# Side-chain chemistry at a minibinder interface with a MaoC-like domain

A surface that mixes hydrocarbon with charge sets a binder two tasks: covering the apolar side chains, and leaving the nearby polar groups with either water or a hydrogen-bonding partner. The largely helical site on this target, a MaoC-like domain-containing protein from Gammaproteobacteria, posed that problem for a 66-residue minibinder.

Target sequence: MKIKKMSDIKFGMELPLFIPDTSLSAAKEFAKIVGYSGGGRFENHSQARAQGLPGALLPGIMSMGYLTRVIHEWAPSGTIQHIDTIFRAPILADHKHIISAVVTDIDEENSVIVLDLSIKNLKAETRVFGTATISIPKF

Starting binder sequence: SVSEKDKKILKKIVKFLKKKLGLKRKEDIFKNAVQIFGIVLSGIDPKKYKKAYKEAEKKVKIFLNN

Backbone model:
């Protein structure tokens, strides 16, 4: 369900669940673009484990991209005023994760809402926790 | 001004944001490209991120408006 205006929104409303691409291929492509090359942390599970990691990781900044996508797919006319994240634990490459979000505040006077955001693995362990403040059209 | 080297990297970043991350809105692409290109300009050095982010914002704005 897409949100067009403030009256479409209710406290406690949940956004559709989203499963981002957390494949090693995606992590490796990002690492190549930014110059993280050669480390194995974003490129190879065995090399990452040799460095003491549980496997290769998804670069944290990719999570911000997925979070902005989820918000604007839900509210195409909305504007993200602010988004804060806490990276509680690494996102493992090639592991499925679920992004969820819920409306935790509605300021009708200023046409702004707050979302609580999370990225959890399939064991329901929180990897990323955050909040977003979003301006939504009144009409 | 945006160098040819920077244009090549920015083209890859924007393509990645659109095709891999699935971003469609120009505002999302701008915001995320600034953060990613800031990492590139910083040489992955946290001490340089603040200055690199400001430079990235200027260059991404120019690149996306062309």
């Amino acid at each position: 369900m897409k949100i067009k205006k403030m009256s479409d929104i209710k406290f406690g409303m949940e956004l559709p669940l989203f499963i981002p691409d957390t494949s090693l291929s995606a992590a490796k492509e990002f690492a190549k673009i930014v110059g993280y090359s050669g480390g194995g942390r974003f490129e190879n599970h065995s090399q990452a484990r040799a460095q003491g990691l549980p496997g290769a990781l998804l670069p944290g900044i990719m999570s911000m991209g997925y979070l902005t996508r989820v918000i604007h797919e839900w509210a195409p006319s909305g504007t993200i005023q602010h988004i804060d994240t806490i990276f509680r634990a690494p996102i493992l490459a090639d592991h499925k994760h679920i992004i969820s979000a819920v409306v935790t505040d509605i300021d009708e006077e200023n046409s702004v809402i707050v979302l609580d955001l999370s990225i959890k693995n399939l064991k329901a362990e929180t990897r990323v926790f955050g909040t977003a403040t979003i301006s939504i059209p009144k009409f | 001004s945006v160098s040819e080297k920077d244009k090549k990297i920015l083209k890859k970043i924007v393509k990645f944001l659109k095709k891999k991350l699935g971003l469609k809105r120009k505002e999302d692409i701008f915001k995320n490209a600034v953060q990613i290109f800031g990492i590139v300009l910083s040489g992955i050095d946290p001490k340089k991120y603040k200055k690199a982010y400001k430079e990235a914002e200027k260059k991404v704005k120019i690149f996306l408006n062309n």

All structures and outcomes described here were computed predictions, and none was measured in an experiment. Each design was made from, and compared with, the best design up to that point, called the parent.

In the starting model, the binder's first helix laid Lys12, Ile13, Phe16, Lys20 and Leu21 against the target. A loop carried binder Leu23 to target Arg69, and binder Arg25 to target His72 and the backbone beyond it. The binder's second helix contributed Asp28, Asn32, Gln35, Ile36, Ile39 and Val40, and its next loop placed Ile44 on target Tyr36.

## The periphery

Glu27Thr had essentially no effect on predicted binding. Binder Glu27, early in the second helix, only grazed target Thr79, and threonine found no lasting partner. Elsewhere, binder Leu21 gained a contact with target Met62, while binder Ile39 lost one with target Tyr36. The glutamate appeared to contribute little, and the parent was kept.

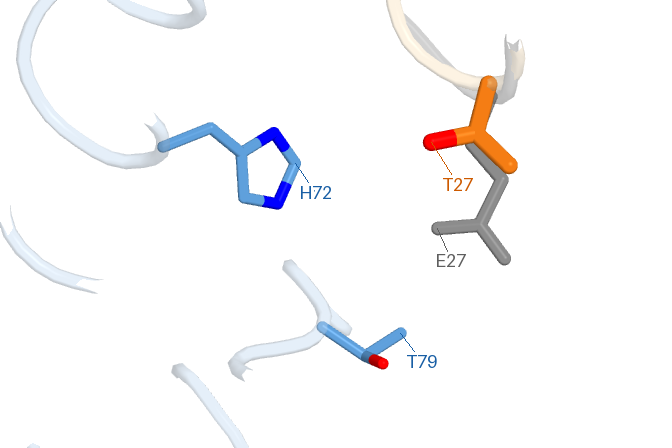
Glu27Thr beside target His72 and Thr79, with the old side chain in gray, the new one in orange and target residues in blue. Here and below, any dashes link polar atoms that lie close in one sampled model; the text counts only contacts that most of the models share.

Ser1Met was expected to leave binding about as it was. Neither residue made steady contact with the target from the binder's amino terminus, so the added hydrocarbon presumably had nothing to cover. The mutation was not retained.

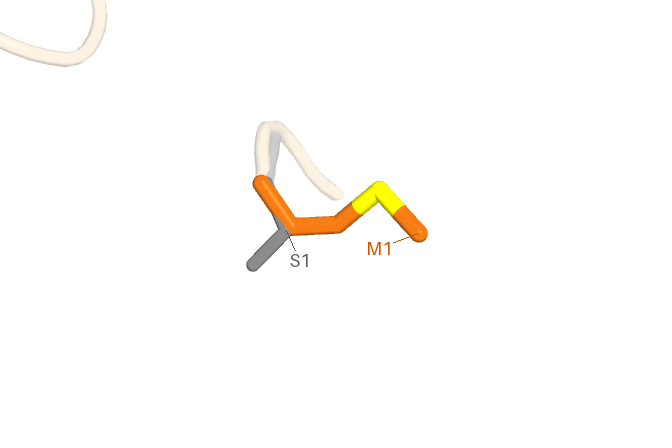
Ser1Met, with no target residue near enough to be drawn.

## The first helix and its apolar patch

Once Phe16Val + Ile36Val was introduced, the modelled interaction weakened greatly. In the parent, binder Phe16 lay against target Glu29, Phe30, Ile33 and Met62, while binder Ile36 reached from the second helix to target Phe30 and Ile61. The double mutant could not be placed reliably on the target. Shrinking both side chains probably left this patch poorly covered, although their shares of the loss could not be separated. Both mutations were discarded.

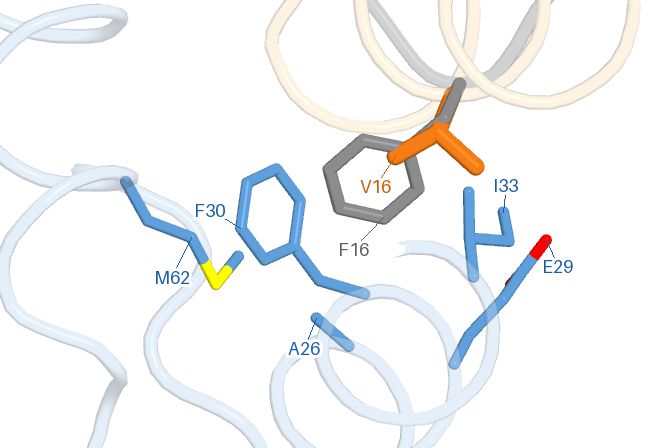
Phe16Val among target Ala26, Glu29, Phe30, Ile33 and Met62.

For the Phe16Tyr design, binding was expected to decrease sharply relative to the parent. Tyrosine still met target Glu29, Phe30 and Ile33, but no longer Met62. Binder Asn32 also lost its hydrogen bond to the backbone of target Gly65, and binder Ile39 left target Tyr36, although binder Leu23 gained target Thr68. The added hydroxyl may have been hard to fit, or costly to strip of water, in these largely apolar surroundings. Phenylalanine stayed.

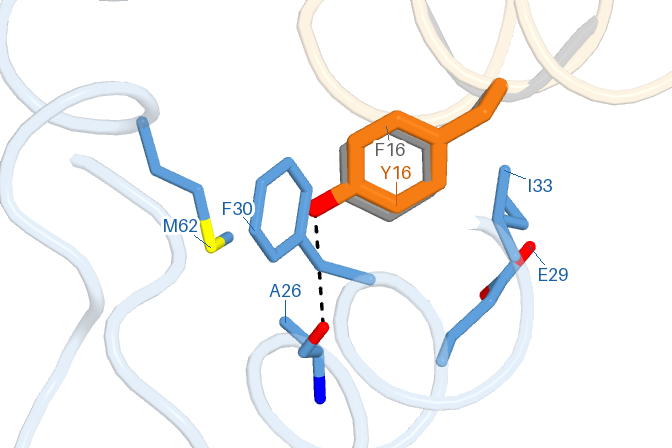
Phe16Tyr with target Ala26, Glu29, Phe30, Ile33 and Met62.

Phe16Glu severely weakened predicted binding and was rejected. No dependable arrangement of the complex emerged, so the explanation rested on chemistry. A carboxylate would be a poor replacement for a ring against target Phe30, Ile33 and Met62, and might also be repelled by target Glu29.

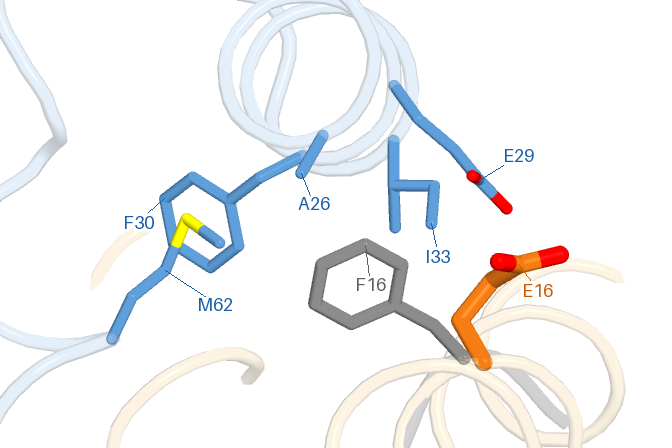
Phe16Glu laid onto the parent's pose, with target Ala26, Glu29, Phe30, Ile33 and Met62.

## The connecting loop and its flanking helices

Gly22Trp + Asp28Leu was expected to weaken binding greatly. Binder Gly22, in the loop, had only brushed target Arg69, whereas binder Asp28, in the second helix, had rested against target His72 and hydrogen-bonded to it. The mutant's position on the target was uncertain. A leucine side chain could not make that hydrogen bond, and tryptophan might have strained a turn suited to glycine. Either could have been responsible, and neither was kept.

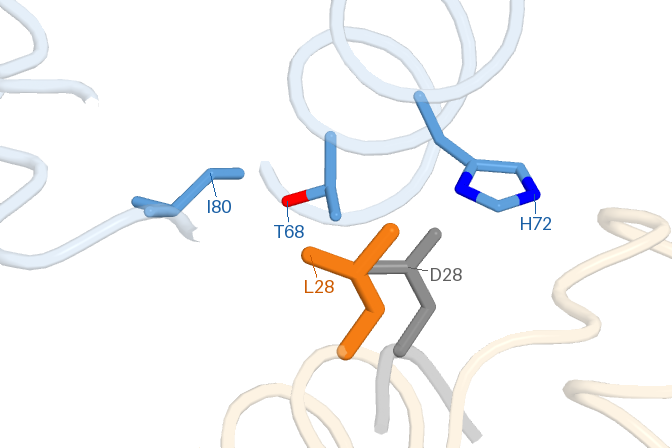
Asp28Leu near target Thr68, His72 and Ile80.

Once Gly38Ala was introduced, the predicted interaction strengthened. Neither residue at this second-helix position made steady contact with the target, and the only change elsewhere was that binder Ile39 lost target Tyr36. The contacts therefore did not explain the gain. Alanine favors helical structure more than glycine does, so it may have steadied the helix. This design became the parent.

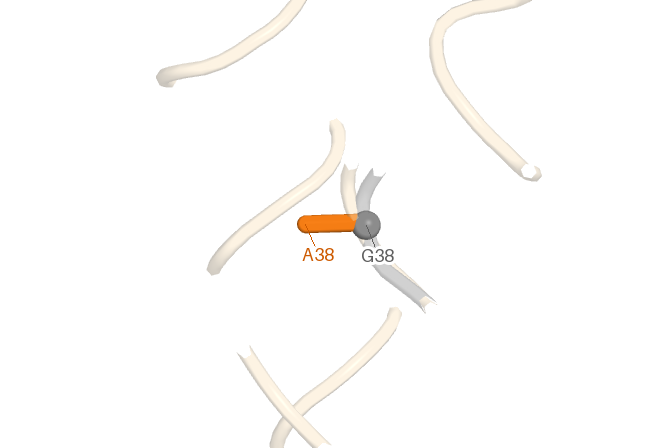
Gly38Ala, with no target residue close enough to appear.

With Phe16Ser + Leu21Ser, binding was expected to fall far below that of the new parent. Besides the Phe16 ring, the pair removed the first-helix leucine that lay against target Met62 and Tyr66 and whose backbone hydrogen-bonded to target Arg69. The complex could not be modelled with confidence. Two small polar side chains probably could not replace so much apolar surface, and the pair was dropped.

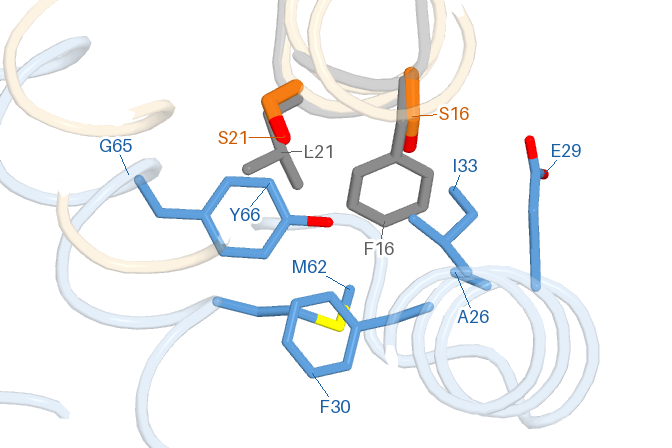
Phe16Ser + Leu21Ser laid onto the parent's pose, with target residues including Phe30, Ile33, Met62 and Tyr66.

Phe16Val alone greatly weakened predicted binding. The ring's contacts with target Glu29, Phe30, Ile33 and Met62 again gave way to an unreliable model, this time with binder Ile36 intact. Apolar character alone seemed insufficient, perhaps because valine lacked the reach and broad face of phenylalanine. The parent was unchanged.

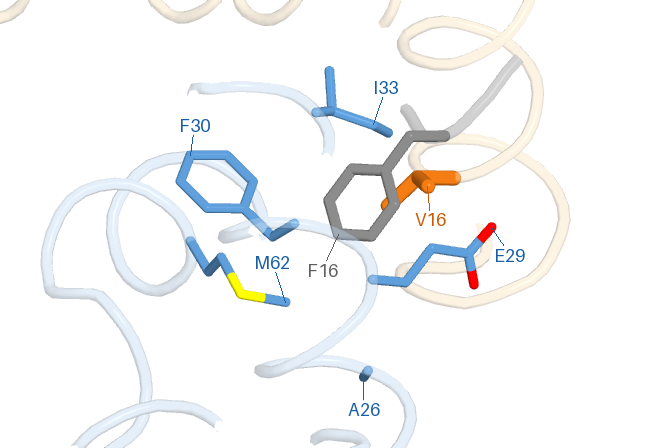
Phe16Val facing target Ala26, Glu29, Phe30, Ile33 and Met62.

Lys20Ile + Val34Thr was expected to improve binding. In the first helix, binder Lys20 had formed a salt bridge with target Glu29, and isoleucine instead settled against target Ala26 and Glu29. Binder position 34, in the second helix, had no steady target contact before or after, and binder Lys12 lost its contact with target Ile33. Exposed salt bridges often yield little net energy, so apolar packing at position 20 was a plausible source of the gain, but it was not isolated. Both mutations joined Ala38 in the parent.

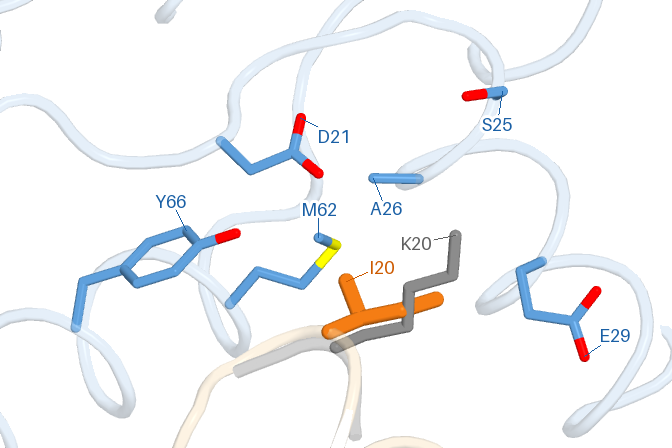
Lys20Ile with target Asp21, Ser25, Ala26, Glu29, Met62 and Tyr66.

Once Glu27Ser was introduced, the modelled interaction persisted almost unaltered. Neither glutamate nor serine held a target contact in this background, consistent with the earlier tolerance of threonine. The parent retained Glu27.

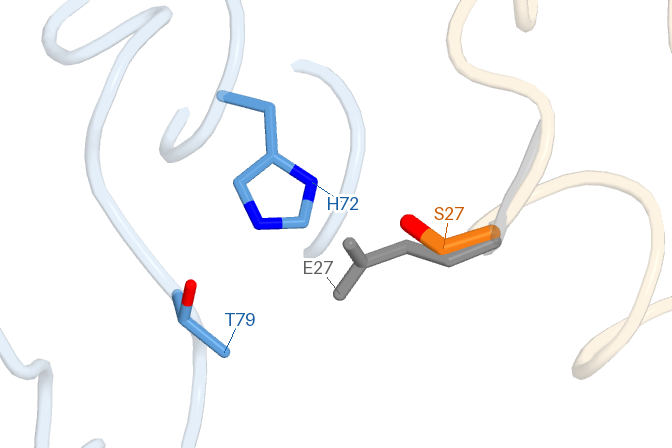
Glu27Ser beside target His72 and Thr79.

## The helical faces against the target

For Phe16Leu + Ile44Phe, binding was expected to decrease steeply relative to the parent. Leucine only skimmed target Phe30, Ile33 and Met62, where the ring had packed. In the binder's loop, Phe44 lost the contact that isoleucine had made with target Tyr36. The binder shifted, with its Ile13 leaving target Ile33 and its Ile39 leaving target Val34. Poor filling at position 16 would fit the earlier designs, but Ile44Phe could also have contributed. Neither was carried forward.

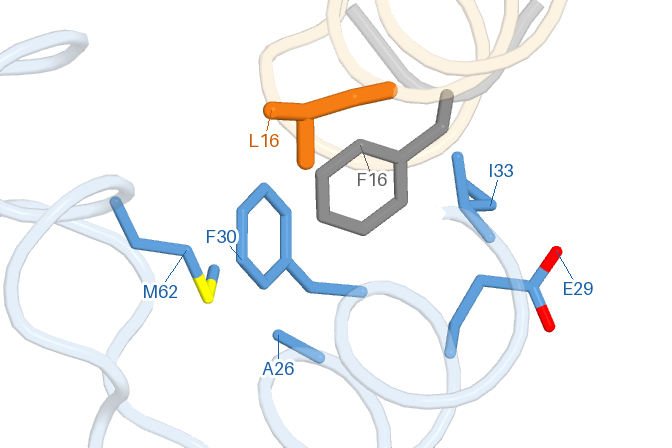
Phe16Leu among target Ala26, Glu29, Phe30, Ile33 and Met62.

Val40Phe weakened predicted binding by a large margin. Binder Val40, late in the second helix, had rested on target Val34. With phenylalanine, the binder moved to a different position, in which the ring had no steady partner. The ring may have fitted the original arrangement poorly, and valine was kept.

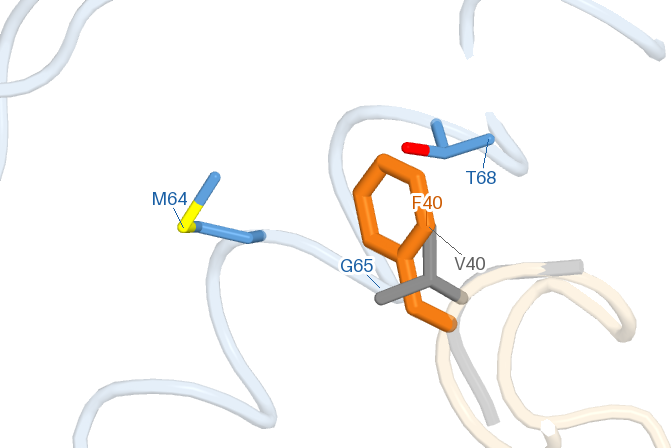
Val40Phe with the parent binder laid onto the new pose, near target Met64, Gly65 and Thr68.

Ile20Lys + Ala38Gly was expected to weaken binding. Binder Lys20 touched target Ala26 and recovered its salt bridge with target Glu29, while position 38 remained without a partner. Binder Lys31 and Asn32 gained hydrogen bonds to the backbones of target Ile80 and Gly65, respectively, and binder Lys12 returned to target Ile33. However, binder Ile13, Leu21 and Ile39 lost their respective contacts with target Ile33, Met62 and Val34. The added polar bonds apparently did not repay the lost packing. The two reversions could not be weighed separately, but Val34Thr on its own did not match the parent, which was retained.

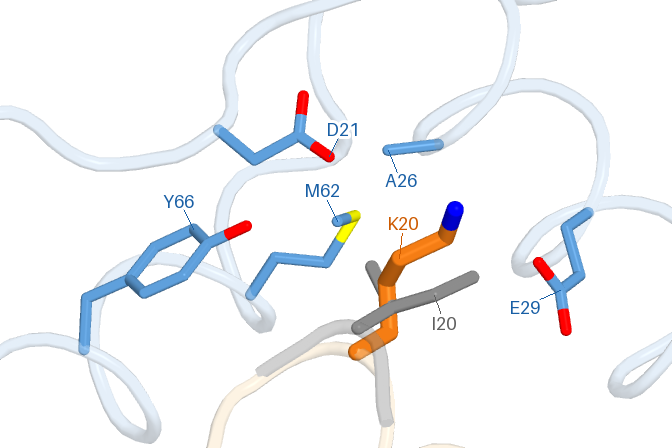
Ile20Lys with target Asp21, Ala26, Glu29, Met62 and Tyr66.

Once Ile39Tyr was introduced, the predicted interaction weakened. Binder Ile39 had touched target Val34 from the second helix, and tyrosine reached target Phe30 and Ile61 as well. The wider contact did not explain the loss, though crowding or partial burial of the hydroxyl might have carried a cost. Isoleucine stayed.

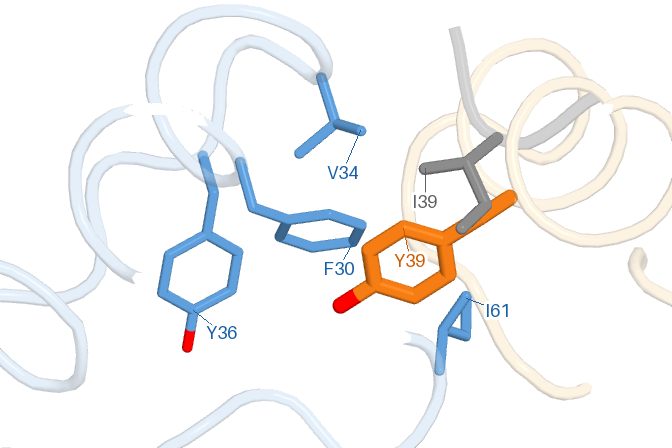
Ile39Tyr with target Phe30, Val34, Tyr36 and Ile61.

With Val40Trp, binding was expected to stay level with the parent. Tryptophan lay against target Val34, as valine had. Bulk alone therefore could not account for the result with phenylalanine, and the contacts left the difference between the two rings unexplained. The mutation was not adopted.

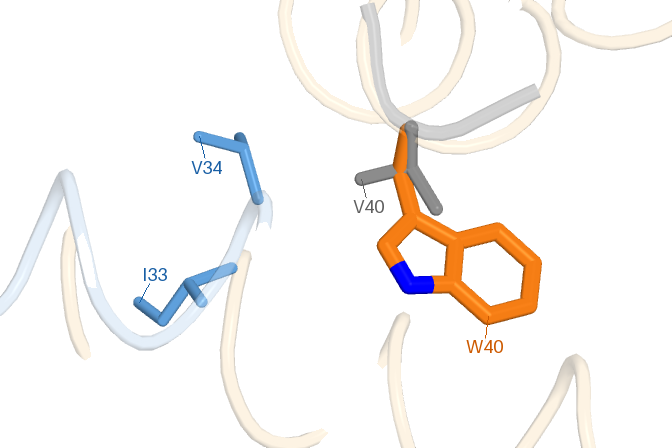
Val40Trp beside target Ile33 and Val34.

Asn32Phe improved predicted binding. In the parent's second helix, Asn32 made only glancing contact with target Gly65, whereas phenylalanine spread across target Ile61, Met64, Gly65 and Thr68. Binder Arg25 also gained a hydrogen bond to the backbone of target Ala75. Lacking a side chain, the target glycine probably left a shallow hollow in its helix that a flat ring could fill. This design became the parent.

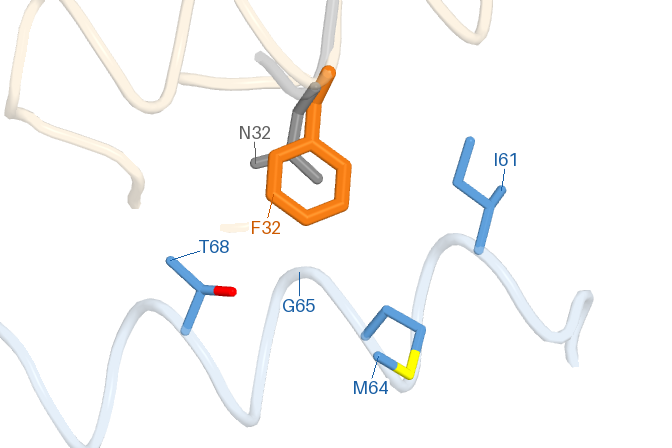
Asn32Phe with target Ile61, Met64, Gly65 and Thr68.

Phe32Ser was expected to weaken binding. Serine gave up the ring's packing and scarcely reached target Ile61. Binder Ile36 gained contact with that residue, and binder Arg25 exchanged its hydrogen bond to target Ala75 for one to target His72, but these adjustments apparently did not compensate. The result supported the inference that small polar side chains left the hollow unfilled, and Phe32 was kept.

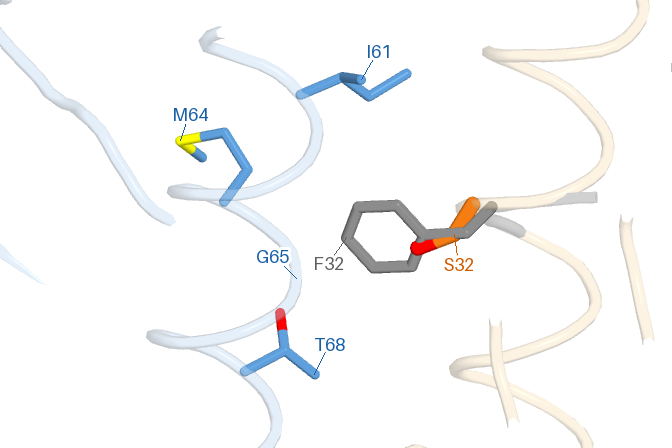
Phe32Ser with target Ile61, Met64, Gly65 and Thr68.

## The whole interface

The best design carried Lys20Ile + Asn32Phe + Val34Thr + Gly38Ala. It was predicted to bind far better than the starting design, and its interface was modelled with confidence.

Final binder sequence: SVSEKDKKILKKIVKFLKKILGLKRKEDIFKFATQIFAIVLSGIDPKKYKKAYKEAEKKVKIFLNN

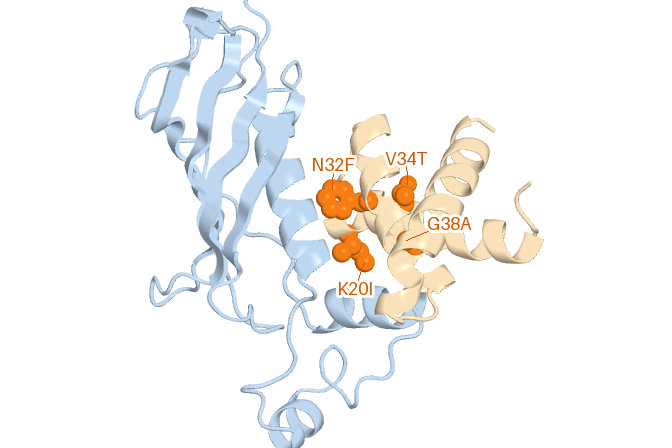
The whole final complex, with the target in pale blue, the binder in pale orange and side chains that differ from the start as orange spheres.

The predictions favored a binder with two phenylalanines: Phe16 against target Glu29, Phe30, Ile33 and Met62, and Phe32 over target Gly65 and its neighbors. Aliphatic side chains surrounded them, with binder Ile13 on target Ile33, binder Leu21 on target Met62 and Tyr66, binder Ile36 on target Phe30, and binder Ile39 and Val40 on target Val34. At the polar edge, binder Asp28 hydrogen-bonded to target His72, and binder Arg25 to the backbone of target Ala75, Pro76 and Gly78, although neither binder residue was mutated alone.

Elsewhere on the binder, the predictions favored alanine over glycine at position 38, and isoleucine at 20 together with threonine at 34, while positions 1 and 27 tolerated the changes tried. They argued against small polar residues at 32, tyrosine at 39, phenylalanine at 40 and the Gly22Trp + Asp28Leu pair. Most consistently, they disfavored every design that replaced Phe16, even with a residue as similar as tyrosine.